# Side-chain replacements in a minibinder against a Fodinibius DinB superfamily protein

The site on this DinB superfamily protein from Fodinibius poses a problem of mixed chemistry. Its helices present histidines and tyrosines, while its loops place acidic groups beside nonpolar side chains and exposed backbone. A binder has to cover the nonpolar surface while compensating the polar groups that it takes out of water.

Target sequence: MNPLTQDFRSLYKRDLDRLIDNLQSTSDEQLWKSPEGISNSCGVLAQHIVDNLEHYINHGIGQTDYVRQRDREFTDTHRSKEKLISDIEQLKETLSAVFNAIEDNQLTQDFPVDIPFEASNHKFLLHLYGHLNYHLGQLNYLHRMLAAG

Starting minibinder, 74 residues: SNYRKWSIEEFVEWMLDHYQFDVASLEAEIEENRGIFYPIIEGYAATLSSDPDEIEAIMAEAKRALIAEYKARQ

The predicted pose of the binder on its target:
């Protein structure tokens, strides 16, 4: 396996584990809470991370049948913390399978999903890693702020 | 480039959905070409033109549209 692909696999896994740890630290009462001036709850941010990676990595690169239902995922607050964590654990396994299957020549090919800027698979995987951590940072601070209150 | 040409409306929708912004200074960051958003807006404009003057004009329009839609959703 190419070292770059190994790094993607390990870093995505590590930071999805951090997402799980943050959700485990979020109380059930606070999971879907949005404080005044903040649009998103921890639950919504977790759903958004899962959907984003399912769409771009598993469906885009991995060619799964995944169909995005964005409207429901920002408004549907019925999932338990245990279900969200289970979904993330499954995502870790499916992403690992996609990364294990990436051939070296795929890294420099154009990203297969329609996006508004030019990117190779390598470039867009870096973009998505930054996006994961952008929202993980929001989620980390949000649950800690709610717990302090 | 053979990339599909996105409308500014499509680009703005993608940005707001993709990033789920909760930043108090979003307008200032975009207007001043700061943070993670500048390379994305420039990259978008570069799919529509290779002329630097046209790229700047597209970026200015995309920035205005993004700020306007962000404020409308608040």
């Amino acid at each position: 396996m190419n070292p770059l692909t190994q790094d993607f696999r390990s870093l995505y896994k590590r930071d999805l584990d951090r997402l799980i740890d943050n959700l485990q630290s979020t109380s059930d009462e606070q999971l879907w809470k949005s404080p005044e001036g903040i649009s998103n709850s921890c639950g919504v941010l977790a759903q958004h991370i899962v959907d984003n990676l399912e769409h771009y990595i598993n469906h885009g690169i991995g060619q799964t049948d995944y169909v995005r239902q964005r409207d429901r995922e920002f408004t549907d607050t019925h999932r338990s913390k245990e279900k969200l964590i289970s979904d993330i654990e499954q995502l870790k396994e499916t992403l690992s399978a996609v990364f294990n299957a990436i051939e070296d020549n795929q890294l420099t090919q154009d990203f297969p999903v329609d996006i508004p800027f030019e990117a190779s698979n390598h470039k867009f995987l870096l973009h998505l890693y930054g996006h994961l951590n952008y929202h993980l940072g929001q989620l980390n601070y949000l649950h800690r702020m709610l717990a302090a209150g | 480039s053979n990339y599909r040409k996105w409308s500014i409306e499509e680009f703005v929708e993608w940005m707001l959905d993709h990033y789920q912004f909760d930043v108090a200074s979003l307008e200032a960051e975009i207007e001043e070409n700061r943070g993670i958003f500048y390379p994305i807006i420039e990259g978008y404009a570069a799919t529509l033109s290779s002329d630097p003057d046209e790229i700047e004009a597209i970026m200015a329009e995309a920035k205005r549209a993004l700020i306007a839609e962000y404020k409308a959703r608040q």

All structures and binding effects described here come from computation, not experiment. Each variant is made from, and compared with, the working design, meaning the best one up to that point. Target residues are labelled as such, and all others belong to the binder.

## Lys71 to Glu

Glutamate in place of Lys71 ranks better and enters the working design. Neither residue makes steady contact with the target from this position in helix 4. Elsewhere, Glu29 gains a hydrogen bond to target Tyr134, and Ile36 stops packing against that ring. Any benefit of the charge reversal is presumably indirect.

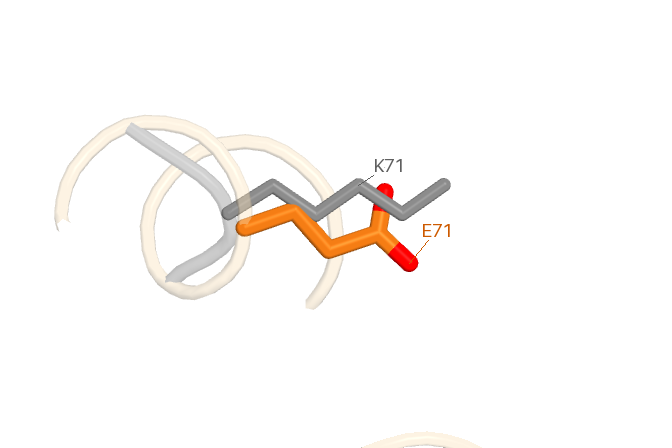
Glutamate in place of Lys71, with the old side chain gray and the new one orange; target residues, blue in close-ups, are too distant to appear. The close-ups each come from a single predicted structure, whose polar contacts are dashed; only those that persist from model to model count as bonds in the text.

## Trp14 to Leu and His18 to Asn

With leucine in place of Trp14 and asparagine in place of His18, predicted binding is far weaker. In helix 1 of the working design, Trp14 hydrogen-bonds to target Tyr56 and covers target Pro116 and Phe117. His18 hydrogen-bonds to target Asn52 and His127 and lies against target His127 and His131. The variant cannot be placed reliably on the target. Losing both rings probably removes important packing and polar contacts, but their shares cannot be separated.

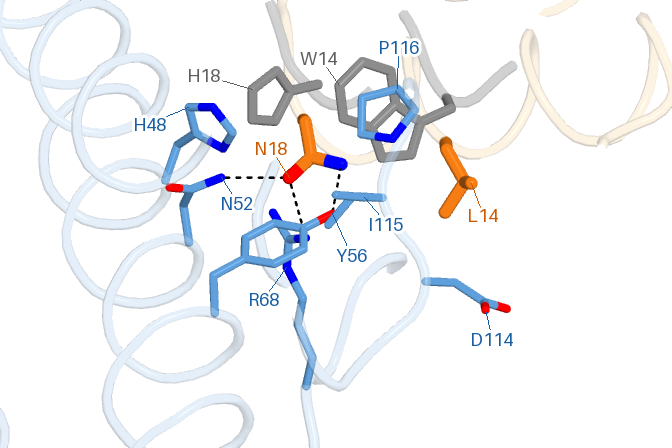
Leucine in place of Trp14 and asparagine in place of His18, with target Asn52, Tyr56 and Pro116.

## His18 to Tyr

Tyrosine in place of His18 ranks about the same, so histidine stays. The phenol gives up the histidine's side-chain hydrogen bonds, bonds instead to the backbone of target His127, and packs among target Tyr56, Phe124, Leu128 and His131. Trp14 also reaches target Phe124. Broader packing appears to offset the lost polar pairing.

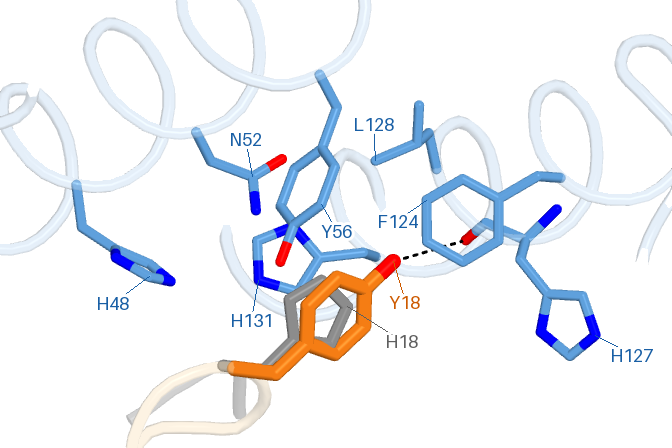
Tyrosine in place of His18, among target Asn52, Tyr56, Phe124, His127, Leu128 and His131.

## Asn2 to Phe and Ile40 to Leu

The variant with phenylalanine in place of Asn2 and leucine in place of Ile40 is a poorer predicted binder. Asn2, in the N-terminal loop, only grazes target Asp110, and phenylalanine finds no steady partner. In helix 3, leucine meets target Phe117 and His127 just as isoleucine does. These contacts do not explain the decline.

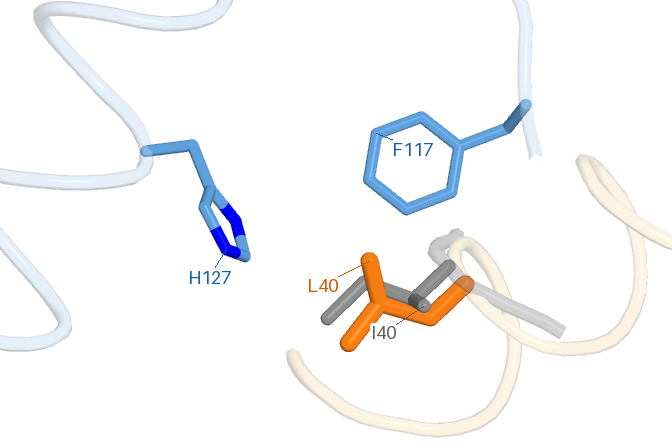
Leucine in place of Ile40, beside target Phe117 and His127.

## Arg4 to Tyr and Trp14 to Tyr

Tyrosine in place of both Arg4 and Trp14 ranks far worse. Loop position 4 loses its salt bridge to target Asp114. Tyr14 still covers target Pro116, but leaves target Phe117 and hydrogen-bonds to target His127 instead of target Tyr56. Trp6 also loses its bond to the backbone of target Ile115. Both the missing charge and the smaller ring may loosen the hold on this target loop.

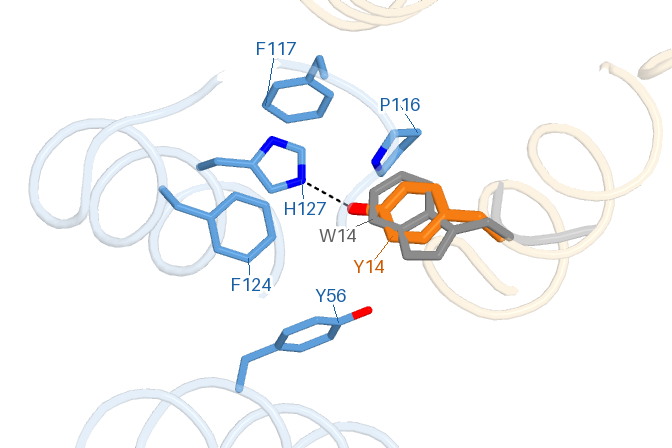
Tyrosine in place of Trp14, with target Tyr56, Pro116, Phe117 and His127.

## Asp17 to Val

Valine in place of Asp17 leaves predicted binding essentially unchanged and is not adopted. The salt bridge from helix 1 to target Arg70 disappears, and valine merely brushes target His48. The ion pair seems to contribute little, as is common when water competes for both charges.

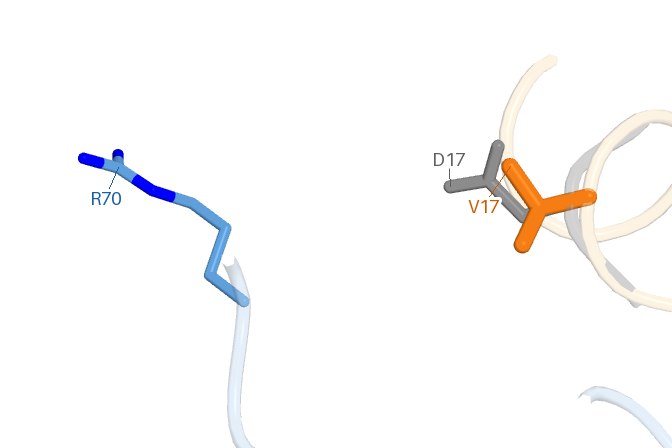
Valine in place of Asp17, with target Arg70.

## Phe37 to Leu

Leucine in place of Phe37 is expected to reduce affinity. Phenylalanine reaches from helix 3 to target Tyr134, whereas leucine makes no lasting contact. Ile36 moves against that tyrosine, but the Glu29 hydrogen bond to it is lost, as is the Asp22 bond to the backbone of target Asn40. Aliphatic packing apparently substitutes poorly for contact between the rings.

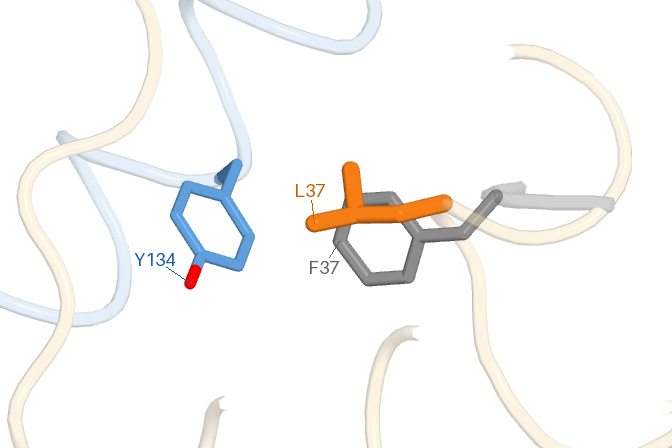
Leucine in place of Phe37, with target Tyr134.

## Phe37 to Met and Ile40 to Val

Methionine in place of Phe37, together with valine in place of Ile40, is inferior by the score. Methionine also fails to engage target Tyr134, although Glu29 and Ile36 now pack there. The shorter valine keeps target Phe117 but loses target His127. The result fits a preference for a ring at position 37 without isolating it.

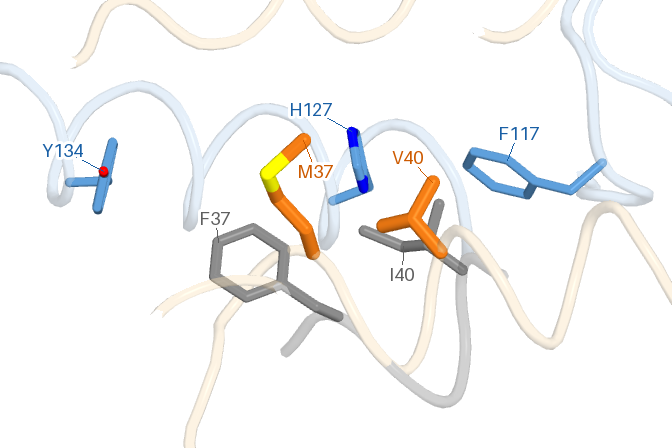
Methionine in place of Phe37 and valine in place of Ile40, with target Phe117, His127 and Tyr134.

## Tyr3 to Phe and Phe11 to Tyr

Phenylalanine in place of Tyr3 and tyrosine in place of Phe11 together rank worse. Loop residue 3 extends its packing from target Glu118 to target Pro116 and Phe117, while residue 11 in helix 1 stays against target Pro116. However, Ile40 parts from target Phe117 and His127, and Glu29 loses its bond to target Tyr134. The local gain may come at the expense of fit elsewhere.

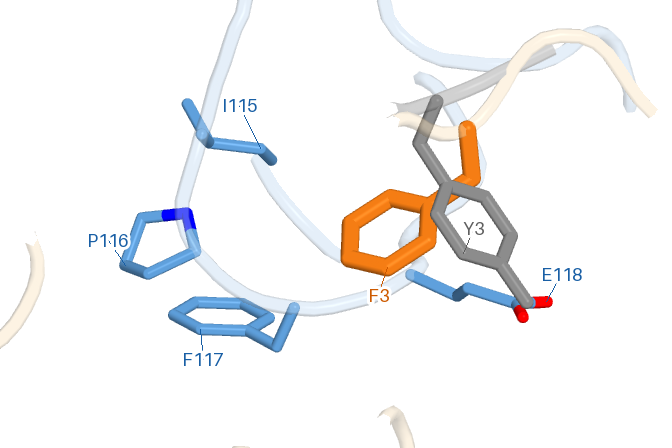
Phenylalanine in place of Tyr3, beside target Pro116, Phe117 and Glu118.

## Gln20 to Glu

With glutamate in place of Gln20, predicted binding is weaker. Glutamine, in the loop after helix 1, lies against target His48 and Phe74. Glutamate instead packs against and hydrogen-bonds to target Asn40, and nearby His18 loses contact with target His127. Since the two side chains are similar in size, the new negative charge is the likely cause.

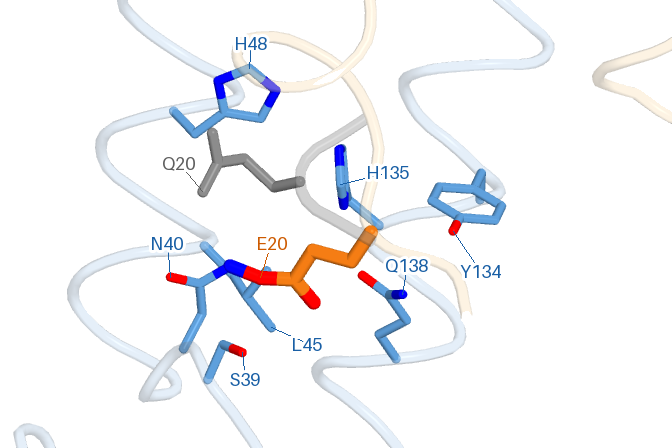
Glutamate in place of Gln20, with target Asn40, His48, Tyr134 and His135.

## Ile40 to Val and Tyr44 to Trp

Valine in place of Ile40 with tryptophan in place of Tyr44 ranks level with the working design, which is retained. Valine again touches target Phe117 but not target His127. Tryptophan, also in helix 3, preserves the packing against target Pro116, while Trp14 and Thr47 lose target Phe117. Valine's tolerance here points toward methionine as the liability in the earlier pair, unless tryptophan is compensating.

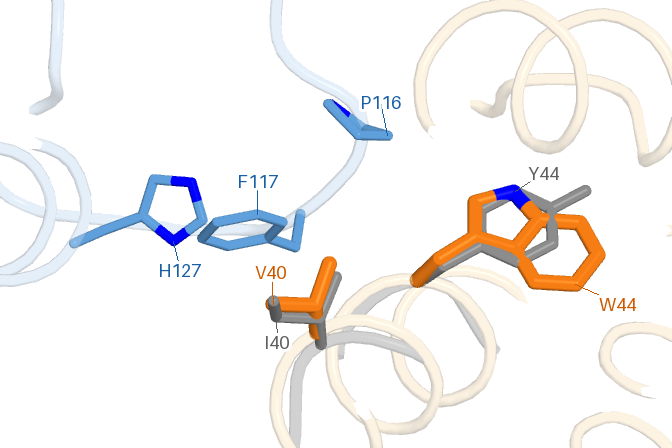
Valine in place of Ile40 and tryptophan in place of Tyr44, with target Pro116, Phe117 and His127.

## Asp22 to Pro and Ser25 to Asp

Proline in place of Asp22, combined with aspartate in place of Ser25, is expected to enhance affinity, and both join Glu71 in the working design. Asp22 hydrogen-bonds to the backbone of target Ser39 and Asn40. Proline instead pairs backbone to backbone with target Ser39 and rests against target Gln138. Residue 25 has no steady contact in either form. His18 gains packing against target Tyr56, and Gln20 against target Val44. Proline may restrain this binder loop in a suitable shape, though Asp25 could also contribute.

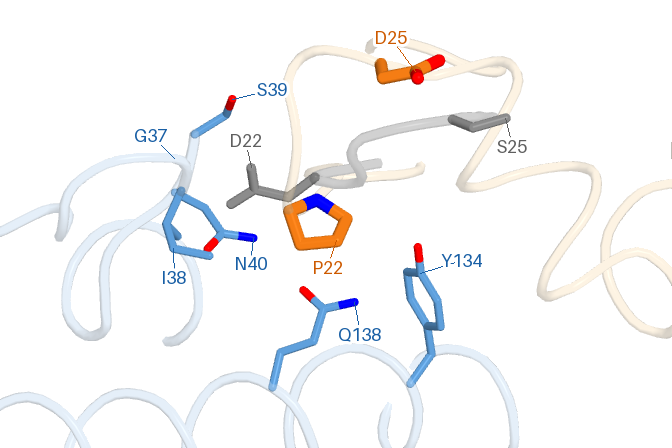
Proline in place of Asp22 and aspartate in place of Ser25, with target Ser39, Asn40 and Gln138.

## Pro22 to Asp and Tyr44 to Phe

Aspartate in place of Pro22 and phenylalanine in place of Tyr44 give a poorer predicted binder. Aspartate hydrogen-bonds to both backbone and side chains of target Ser39 and Asn40, and Phe44 packs against target Pro116, which Tyr44 now only skims. Yet the recently gained packing against target Gln138, Tyr56 and Val44 disappears. Loop shape may matter more than added hydrogen bonds, although the second replacement clouds that inference.

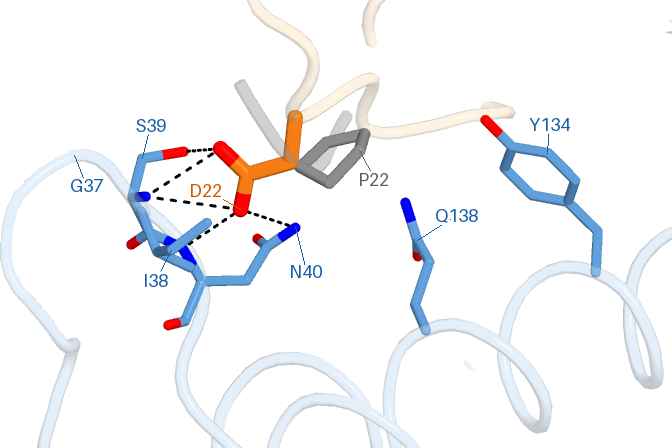
Aspartate in place of Pro22, with target Ile38, Ser39, Asn40 and Gln138.

## Arg4 to Phe

Phenylalanine in place of Arg4 ranks worse. The salt bridge and packing with target Asp114 give way to glancing contact with target Ile115 and Phe117. Neighbouring Tyr3 also loses its contacts with target Asp110 and Glu118. Arginine probably both complements this acidic loop and helps to position the binder's N-terminus.

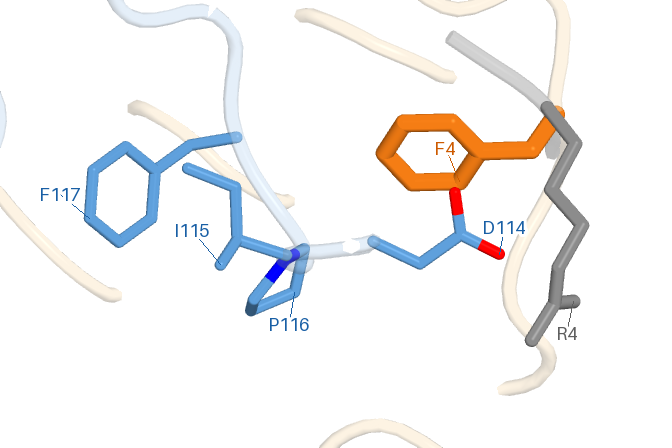
Phenylalanine in place of Arg4, beside target Asp114, Ile115 and Phe117.

## Tyr19 to Pro and Tyr44 to Gln

The variant carrying proline in place of Tyr19 and glutamine in place of Tyr44 is far inferior by the score. No dependable bound arrangement emerges, so its contacts are unknown. In the working design, Tyr19 sits just past helix 1 against target His131, Tyr134 and His135, whereas Tyr44 is marginal. Removing the ring and constraining the backbone at position 19 is the more plausible cause, but is not tested alone.

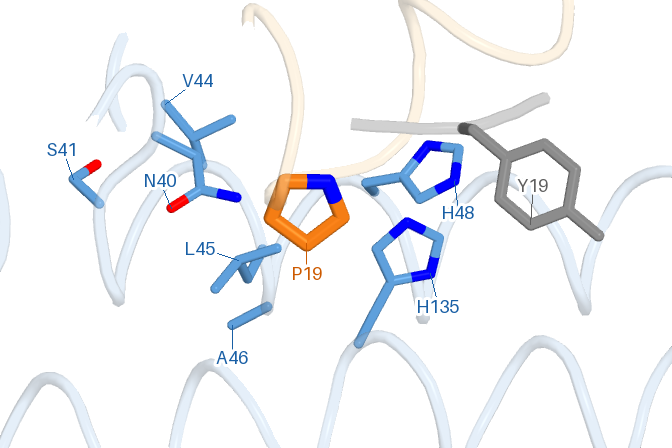
Proline in place of Tyr19, laid onto the working design's pose, with target Asn40, Val44, His48 and His135.

## Asp17 to Glu and Val23 to Ala

Glutamate in place of Asp17 and alanine in place of Val23 make no clear difference to predicted binding, and neither is kept. Despite retaining the charge, glutamate loses the salt bridge to target Arg70, again suggesting that it is dispensable. Loop residue 23 lightly touches target Gly37 and Ser39 with either side chain.

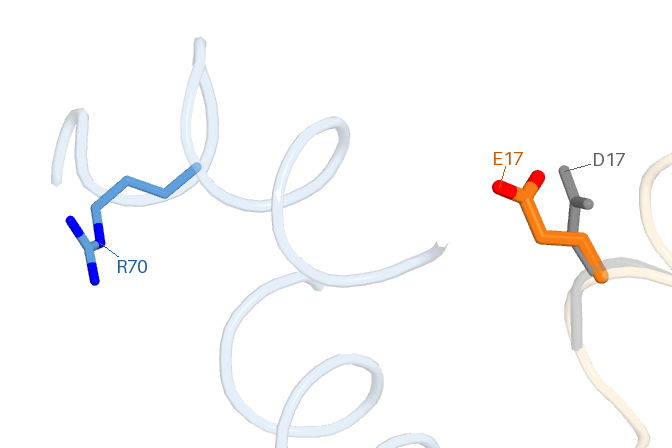
Glutamate in place of Asp17, with target Arg70.

## Phe21 to Leu

Leucine in place of Phe21 is expected to reduce affinity sharply. This loop phenylalanine makes only faint contact with target Ser39, Asn40 and Tyr134, and leucine actually packs against that tyrosine, so direct contacts do not explain the result. Elsewhere, Gln20 leaves target Val44, and the Ala24 backbone and Gln74 lose hydrogen bonds to target Ser39. The phenyl ring may support the loop conformation that presents its neighbours.

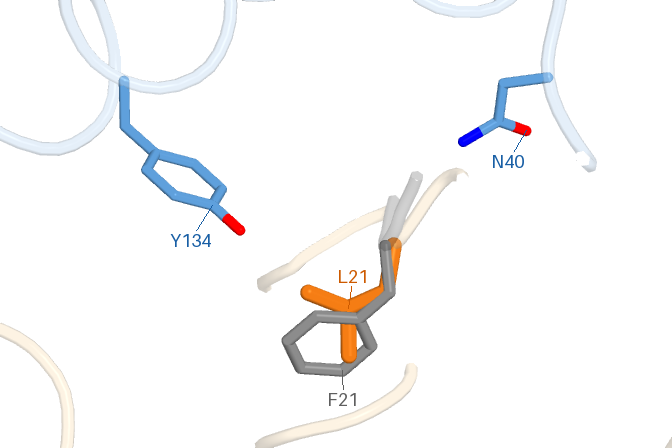
Leucine in place of Phe21, with target Asn40 and Tyr134.

## Gln20 to Ser

With serine in place of Gln20, the ranking is about even, and glutamine remains. Serine gives up packing against target Val44 and His48, keeps the backbone hydrogen bonds to target Asn40 and His135, and adds a side-chain bond to that asparagine. Taken with the earlier glutamate variant, this suggests that neutrality matters more here than length.

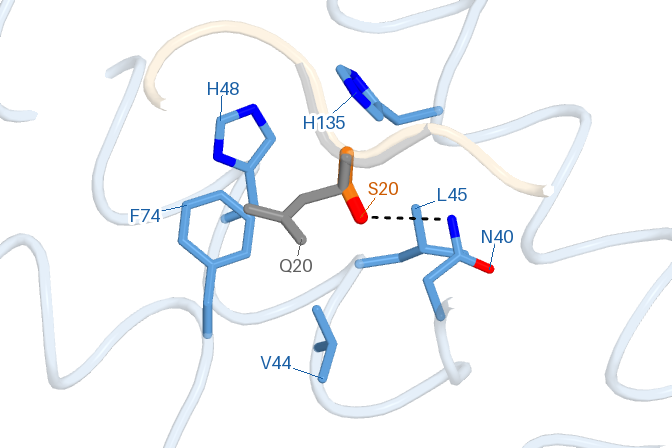
Serine in place of Gln20, with target Asn40, Val44, His48 and His135.

## The final design and what the target favors

The best design overall carries proline in place of Asp22, aspartate in place of Ser25 and glutamate in place of Lys71. It ranks far better than the starting design, and its interface is predicted with confidence.

Final sequence: SNYRKWSIEEFVEWMLDHYQFPVADLEAEIEENRGIFYPIIEGYAATLSSDPDEIEAIMAEAKRALIAEYEARQ

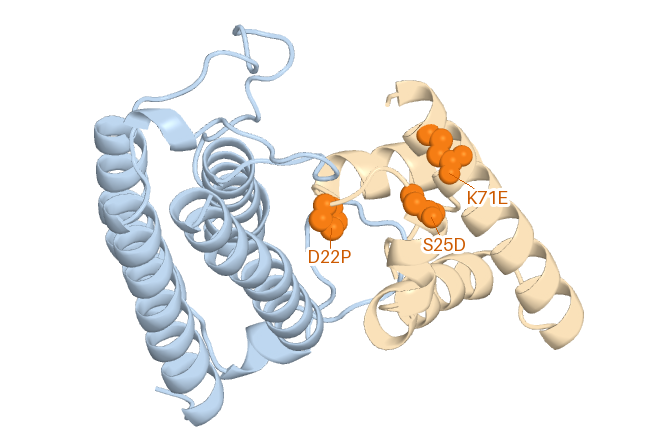
The final complex, with the target pale blue, the binder pale orange and side chains that differ from the start as orange spheres.

Along the target loop from Asp110 to Ala119, the predictions favor aromatic packing accompanied by a positive charge. Arg4 pairs with target Asp114, while Tyr3, Trp6, Phe11 and Trp14 cover the loop, and aliphatic Ile40 meets target Phe117. Against the target's helices, they favor a hydrogen-bonding ring at position 18, either histidine or tyrosine, with aromatic Tyr19 and Phe37 around target Tyr134. Near target Ser39 and Asn40, they favor a loop that offers backbone hydrogen bonds, with a neutral polar residue at 20, phenylalanine at 21, and proline at 22 accompanied by Asp25.

Positions 17 and 23 appear tolerant of the replacements tried. The predictions argue against negative charge at 20, removal of the arginine at 4, leucine at 21 or 37, and the combinations that replace Trp14 or put proline at 19. Sparse target contact does not by itself make a residue safe to replace, since it may hold the contacting residues in position.